Minibinder design against a Selenomonadales PIN domain protein

The target is a predicted nucleic acid-binding protein from Selenomonadales that contains a PIN domain.

Target sequence: MKIIDANVILRYLTNDVPDQAKRVEKLLEKVEAGDEDVFLPDIILADIIWILEGYYKQPRERIRDWITTLLSLRGLKFSDKNIALDALDIYVDKGIDWSDAFTASQMINRGIAEIYSFDKHFDRIANITRVEPLGDQA

Starting binder sequence: MTRRERYFARFARIAENLGGSVLTDDQFLRLFEAFYNGDAAAFERLYRSTEDPAARRVLRNVYAASTVLAARGAFDNQ

Structure prediction before any mutation:
């Protein structure tokens, strides 16, 4: 089993370097068939999403479709694909950045209702309560 | 195997990996027909008529993933 890096996945998704994209396509055919196993770390997925949105200017719904496609491949392993799939919906529907959407999905999956955060974006998520540290005023 | 049968087998694997077990047989078959025929209107009717949020999400995800893979030639590779 091998780790798959962000740039390999980005070549496939964006087709920006067609020769390299074709080579990755062949790899992902083996991965889809279960003939090759690759592991996608959480941090690398976050990099991919950040680059697709910020550099390639892709709309979040397209990013969701593309990442969902990757997660559908039998030989592509990830920490928890269901957490990621739920996080993609939060990312699109609530307009929250990926790290917060993934955190929210983990919280919901684990039954953790409260998060210390100064980021008001968490207030957009049902079943999550944002708590600001009180500091010395407690 | 016919082309339709090869497409169906691969589509079923994609669905299985994306939580397709929440779909009824009718929902699954209608989704495949919409995908296979390139009938986006049929997908939209199925999606809108599905009230269960879990099933609706799976319909969208399976249709999207299958469409992306098909555009990359994945369903025509043996």
């Amino acid at each position: 089993m091998k780790i798959i890096d962000a740039n390999v996945i980005l070549r496939y998704l964006t087709n920006d370097v067609p020769d390299q994209a074709k080579r990755v396509e062949k790899l992902l055919e083996k991965v889809e068939a279960g003939d090759e196993d690759v592991f996608l770390p959480d941090i690398i997925l976050a990099d991919i999403i950040w680059i697709l949105e910020g550099y390639y200017k892709q709309p979040r719904e397209r990013i969701r479709d593309w990442i969902t496609t990757l997660l559908s491949l039998r030989g592509l392993k990830f920490s928890d694909k269901n957490i990621a799939l739920d996080a993609l919906d939060i990312y699109v529907d609530k307009g929250i950045d990926w790290s917060d959407a993934f955190t929210a999905s983990q919280m919901i999956n684990r039954g953790i209702a409260e998060i210390y955060s100064f980021d008001k974006h968490f207030d957009r998520i049902a079943n999550i309560t944002r708590v600001e540290p009180l500091g010395d005023q407690a | 195997m016919t082309r339709r049968e090869r497409y169906f087998a691969r589509f079923a694997r994609i669905a299985e990996n994306l939580g397709g077990s929440v779909l009824t047989d009718d929902q699954f078959l209608r989704l495949f027909e919409a995908f296979y025929n390139g009938d986006a209107a049929a997908f939209e009717r199925l999606y809108r008529s599905t009230e269960d949020p879990a099933a609706r999400r799976v319909l969208r995800n399976v249709y999207a993933a299958s469409t992306v893979l098909a555009a990359r030639g994945a369903f025509d590779n043996q």

All structures and binding effects here are model predictions, and experiments might show something different.

Candidate 1 makes the change Arg72Val in binder helix 4 and scores far below the starting design. Arg72 lies against target Tyr12 and Leu13 and hydrogen bonds to their backbone, whereas valine retains only the contact with Tyr12. Its short, nonpolar side chain cannot donate hydrogen bonds, which probably explains the loss. The starting design remains the incumbent.

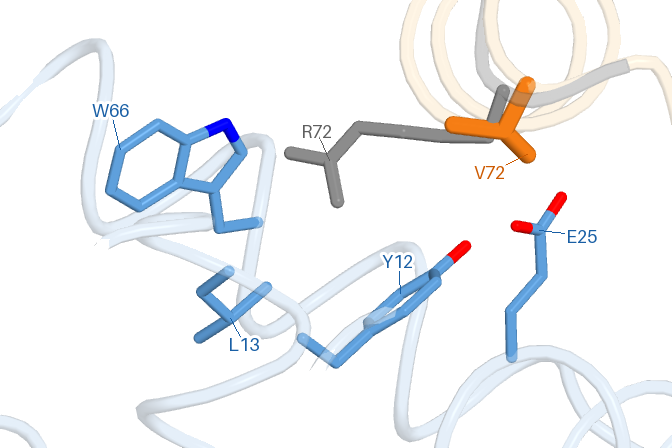
Binder Arg72Val near target Tyr12 and Leu13, with the old side chain in gray, the new one in orange and target residues in blue. Each close-up shows one of several predicted models, with close polar atoms joined by dashes; the text goes by what most predictions agree on, which may be fewer bonds.

Candidate 2 introduces Arg10Lys in binder helix 1, and predicted affinity increases. Lysine preserves arginine's salt bridge to target Glu32 and also packs against that residue. The slimmer cation may fit more closely here, although binder Arg72 meanwhile loses its packing against target Leu13. This candidate becomes the incumbent.

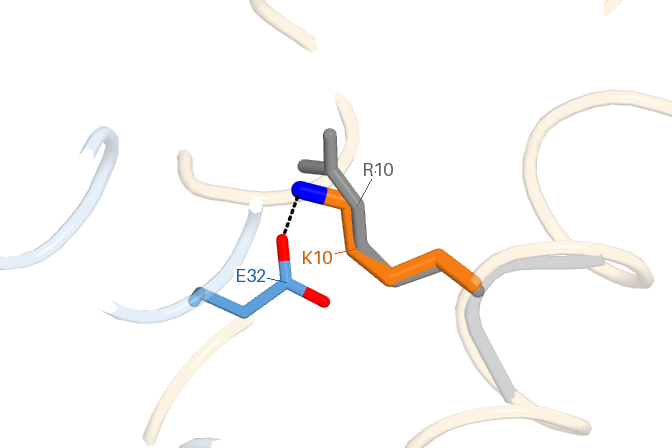
Binder Arg10Lys beside target Glu32.

Candidate 3 combines Asn17Gln in helix 1 with Arg56Lys and Asn61Asp in helix 4, and is predicted to impair binding severely. In the incumbent, Asn17 rests on target Ser72 and hydrogen bonds to its backbone, Asn61 sits against target Thr68, and Arg56 has no lasting target contact. The variant cannot be placed reliably, so its contacts are unknown. A longer amide at 17 or a new charge at 61 could be responsible, but the combination does not separate them. None of the changes is kept.

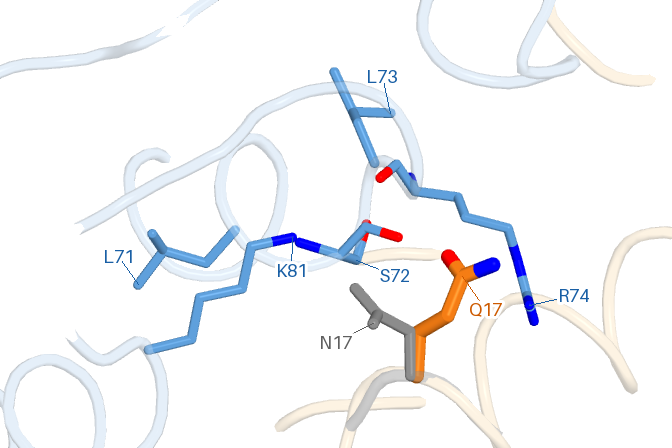
Binder Asn17Gln overlaid on the earlier pose, near target Ser72, Leu73 and Arg74.

Candidate 4 carries Ala74Ser and Asn77Met in the binder's C-terminal loop, and is predicted to improve binding. Ala74 has no consistent partner, while serine's hydroxyl forms a hydrogen bond to target Glu29. Asn77 only grazes Glu29 in the incumbent, and the longer methionine packs against it. Binder Lys10 also gains a salt bridge to this glutamate. Fuller engagement of Glu29 likely underlies the gain, though neither change can be credited alone. Both enter the incumbent.

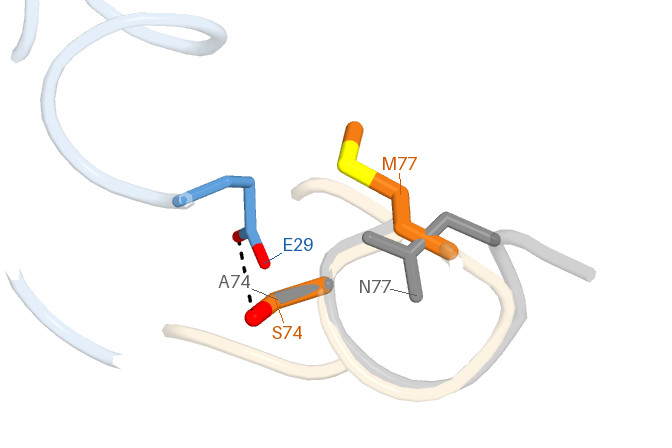
Binder Ala74Ser and Asn77Met around target Glu29.

Candidate 5 applies Arg57Lys, Asn61Gln and Arg72Thr along helix 4, and predicted affinity decreases sharply. Lys57 keeps the salt bridge to target Asp86 but loses that to Asp89, and Gln61 still meets target Thr68. Thr72 touches target Tyr12 but gives up arginine's backbone hydrogen bonds and the salt bridge it makes to target Glu25 in the incumbent. The resemblance to Arg72Val suggests that shortening residue 72 accounts for much of the cost. The incumbent stays.

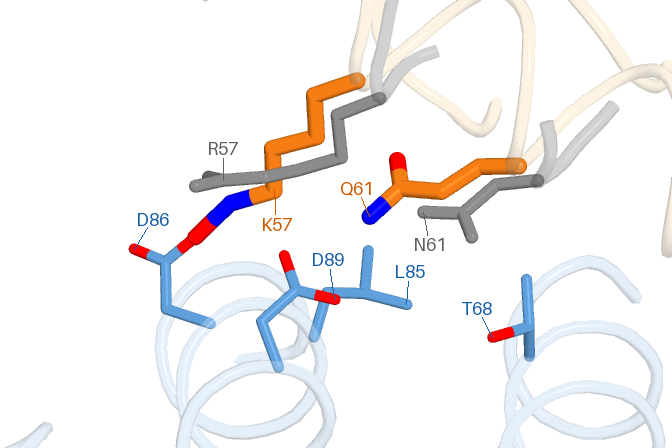
Binder Arg57Lys and Asn61Gln with target Thr68, Leu85, Asp86 and Asp89.

Candidate 6 tests Asn61Asp alone, which is predicted to be strongly deleterious. The neutral amide that lies on target Thr68 becomes a carboxylate of almost the same size, and no dependable binding arrangement emerges. Charge is the likely problem, since a carboxylate is costly to remove from water and this target surface is already acidic. The change could by itself account for candidate 3, without clearing the other changes made there. Asn61 is retained.

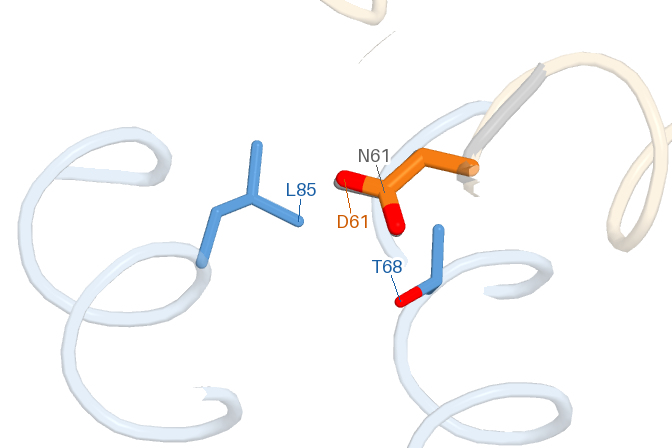
Binder Asn61Asp overlaid on the earlier pose, near target Thr68 and Leu85.

Candidate 7 brings together Arg57Asn, Arg60Lys and Ala64His in helix 4, and scores far below the incumbent. Before the changes, Arg57 pairs with target Asp86 and Asp89, Arg60 pairs with Asp89 while lying against the like-charged target Arg64, and binder Ala64 touches target Asp65. The variant's placement is uncertain. Lost charge at 57, shorter reach at 60 and crowding at 64 are all plausible contributors. The set is discarded.

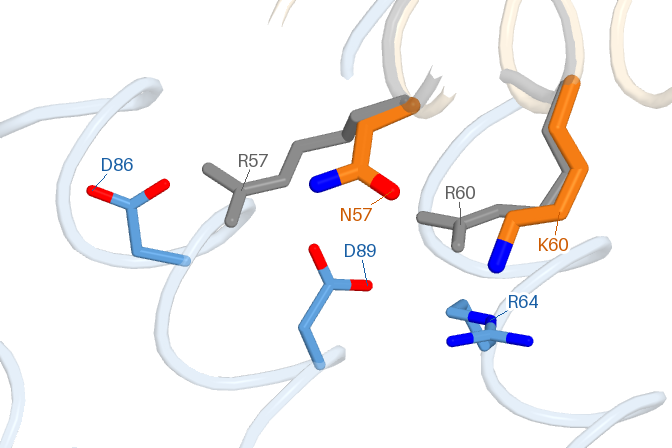
Binder Arg57Asn and Arg60Lys overlaid on the earlier pose, with target Arg64, Asp86 and Asp89.

Candidate 8 pairs Arg57Glu with Met77Ala and is predicted to impair binding greatly. With no trustworthy model of the new complex, the old contacts are the only guide. Glutamate would face target Asp86 and Asp89 with repulsion in place of attraction, and alanine would probably fall short of target Glu29, where methionine rests. The charge reversal is the more obvious suspect, but it is not isolated. Neither change is carried forward.

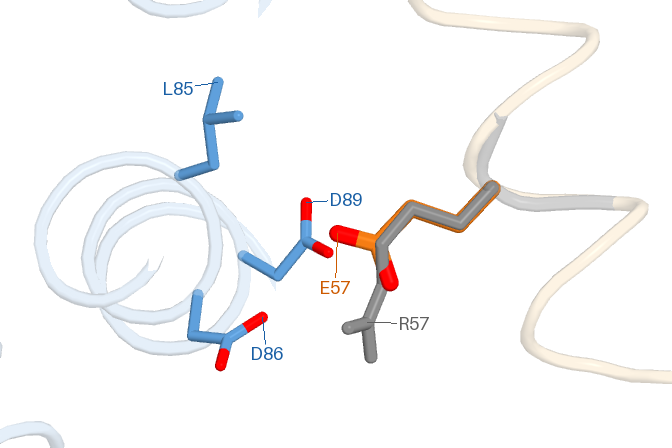
Binder Arg57Glu overlaid on the earlier pose, beside target Leu85, Asp86 and Asp89.

Candidate 9 contains Lys10Ile, Arg13Tyr and Arg57Gln, and predicted affinity decreases steeply. Each change removes a positive charge used in the incumbent: Lys10 pairs with target Glu29 and Glu32, Arg13 with Glu32, and Arg57 with target Asp86 and Asp89. The variant has no well-defined position on the target. Losing these salt bridges presumably outweighs any relief from removing the charge of Arg13 near target Arg74. The incumbent is unchanged.

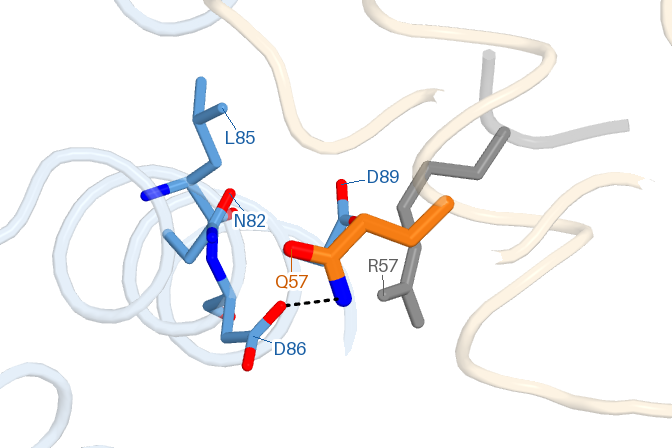
Binder Arg57Gln with target Asn82, Leu85, Asp86 and Asp89.

Candidate 10 makes Arg56Lys on its own, and the change is predicted to be neutral. Neither side chain engages the target steadily from this helix 4 position, and the charge is conserved, so little effect is reasonable. This also makes it an unlikely cause of the loss in candidate 3. The incumbent keeps Arg56.

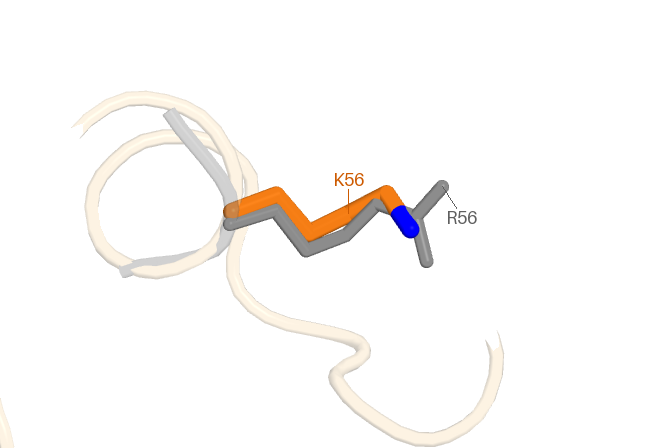
Binder Arg56Lys, with no target residue close enough to be drawn.

Candidate 11 introduces Val68Ile in helix 4 and scores about level with the incumbent. Valine packs against target Trp66 and Thr69. Isoleucine, similarly branched and one carbon larger, maintains those contacts and also reaches target Asp65. The site appears to accept either hydrophobic residue, with no clear reward for the added contact. Val68 stays in the incumbent.

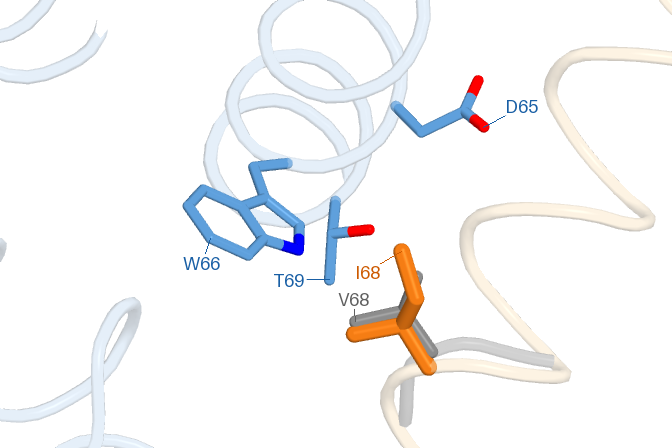
Binder Val68Ile against target Asp65, Trp66 and Thr69.

Candidate 12 combines Arg48Asn in helix 3 with Ser66Thr and Val68Ile in helix 4, and the set is predicted to be beneficial. Binder residues 48 and 66 make no persistent target contact before or after. Residue 68 stays on target Thr69 and exchanges Trp66 for Asp65. These contacts do not explain the gain. Since Val68Ile alone is neutral, one or both of the other changes probably contribute indirectly. All three pass into the new incumbent.

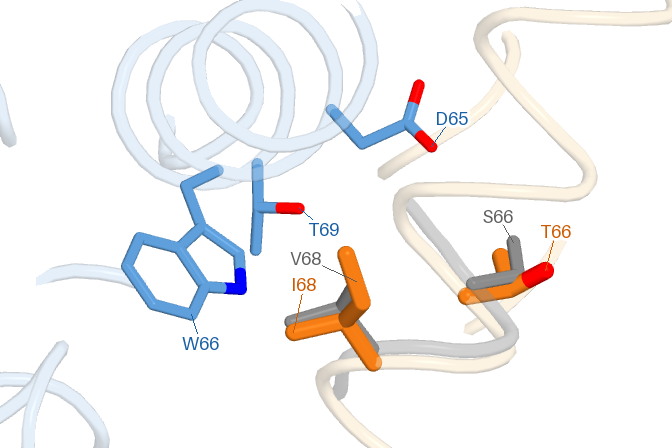
Binder Val68Ile and Ser66Thr, shown with target Asp65, Trp66 and Thr69.

Candidate 13 carries Ile14Arg and Leu18Asp in helix 1 together with Ile68Ser, and is predicted to be highly deleterious. In the incumbent, Ile14 brushes target Glu32 and Ser72, Leu18 nestles among target Thr68, Ser72 and Leu85, and Ile68 covers target Asp65 and Thr69. The variant yields no reliable complex. Making these hydrophobic residues charged or polar probably disrupts their packing, though the share of each is unknown. The incumbent stands.

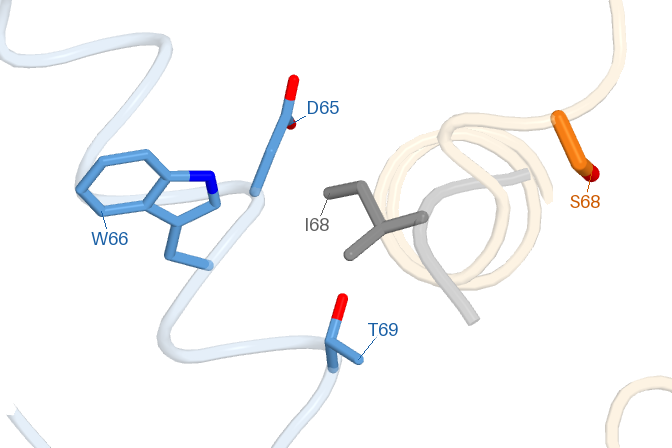
Binder Ile68Ser overlaid on the earlier pose, near target Asp65, Trp66 and Thr69.

Candidate 14 tests Arg60Trp, and predicted affinity decreases by a large margin. Tryptophan hydrogen bonds to target Asp65 but loses the salt bridge to target Asp89 and the packing against target Arg64. Binder Asn17 also loses contact with target Arg74. The like-charge pairing of Arg60 with Arg64 might look like a flaw, yet the binder arginine's favorable contacts seem to more than pay for it. Arg60 remains.

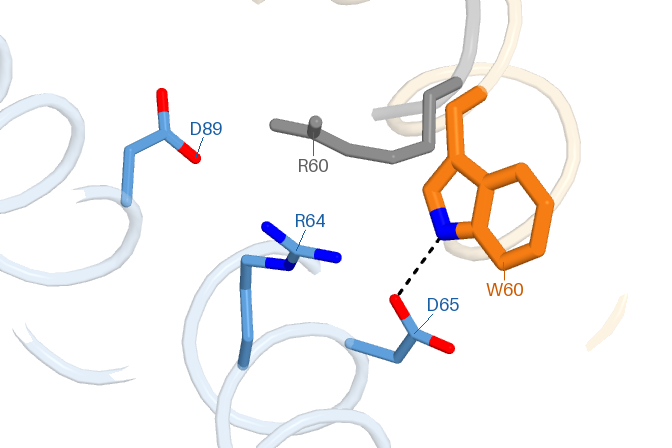
Binder Arg60Trp among target Arg64, Asp65 and Asp89.

Candidate 15 applies Leu18Met, Ala65Leu and Ser74Thr, and scores far below the incumbent. The original residues supply the packing around target Thr68, Ser72 and Leu85, a contact with target Thr69, and the hydrogen bond to target Glu29, respectively. New contacts cannot be assigned with confidence. Each change preserves broad chemical character, so shape is the likelier issue, perhaps because leucine needs more room than position 65 offers. All are dropped.

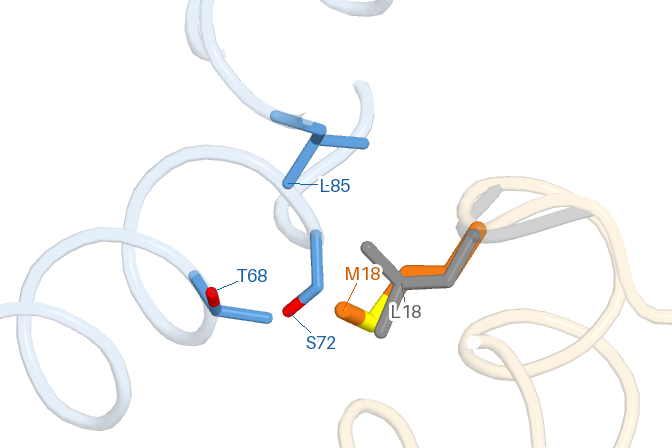
Binder Leu18Met overlaid on the earlier pose, with target Thr68, Ser72 and Leu85.

Candidate 16 makes the single change Ala65Arg in helix 4, which is predicted to impair binding severely. Alanine's methyl group sits directly against target Thr69, and with arginine the binder finds no convincing placement. Charge may contribute, but a lack of space would fit both this result and the leucine in candidate 15. The incumbent retains Ala65.

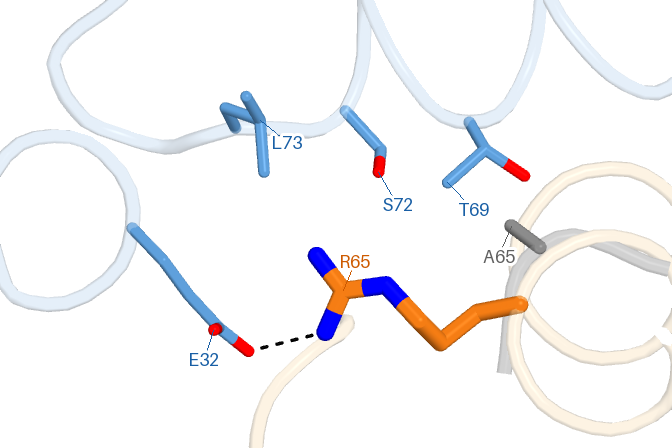
Binder Ala65Arg overlaid on the earlier pose, near target Glu32, Thr69, Ser72 and Leu73.

Candidate 17 pairs Arg57Lys with Arg60Lys, and predicted affinity decreases. In this incumbent Arg57 pairs only with target Asp86, whereas Lys57 reaches Asp89 as well and hydrogen bonds to the backbone of target Leu85. Lys60 reproduces arginine's contacts with target Arg64 and Asp89. The contacts therefore do not account for the decline, although arginine's broad guanidinium group may suit at least one site better. The incumbent holds.

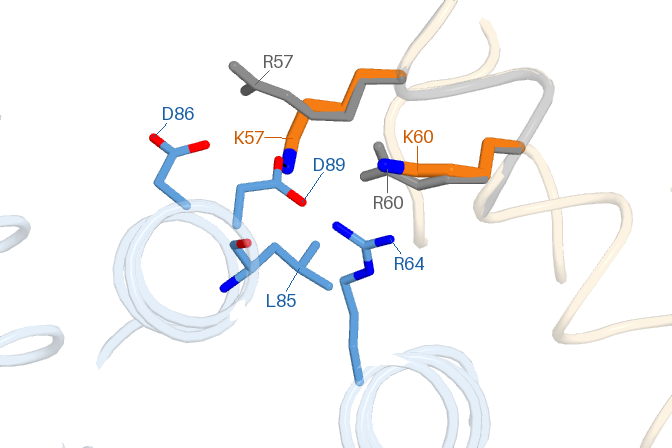
Binder Arg57Lys and Arg60Lys with target Arg64, Leu85, Asp86 and Asp89.

The best design overall is candidate 12, which carries Arg10Lys, Arg48Asn, Ser66Thr, Val68Ile, Ala74Ser and Asn77Met. It scores far above the starting design, and its interface is predicted with confidence.

Final binder sequence: MTRRERYFAKFARIAENLGGSVLTDDQFLRLFEAFYNGDAAAFERLYNSTEDPAARRVLRNVYAATTILAARGSFDMQ

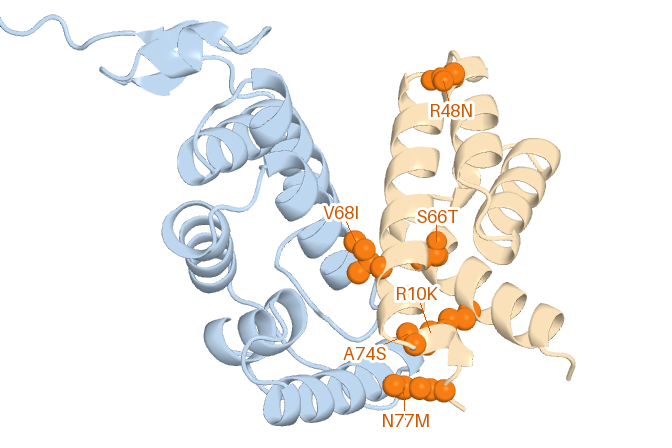
The final complex, with the target in pale blue, the binder in pale orange and side chains that differ from the start as orange spheres.

For this target, the predictions favor a binder that combines close helix packing with positive charges aimed at the acidic patches. The packing uses hydrophobic Leu18 against target Thr68, Ser72 and Leu85, valine or isoleucine at binder position 68 over target Thr69, and small alanines at binder positions 64 and 65. Binder Leu69, which is never varied, lies on target Thr69 and Leu73. Neutral asparagines at binder positions 17 and 61 meet target Ser72 and Thr68, respectively.

Among the polar contacts, the predictions favor binder Arg72 for reaching the backbone of target Tyr12 and Leu13 and the charge of Glu25, and arginines at 57 and 60 for target Asp86 and Asp89. Lysine is preferred to arginine at binder position 10, where it joins Arg13 at target Glu32. Binder Ser74 and Met77 are favored as a pair around target Glu29, and Asn48 and Thr66 are supported only as a set with Ile68.

The clearest things to avoid in the binder, each predicted from a single change, are a short side chain at 72, a negative charge at 61, tryptophan at 60 and a large residue such as arginine at 65. Combined changes argue, less specifically, against removing positive charge from 10, 13 and 57 and against making 14, 18 and 68 polar.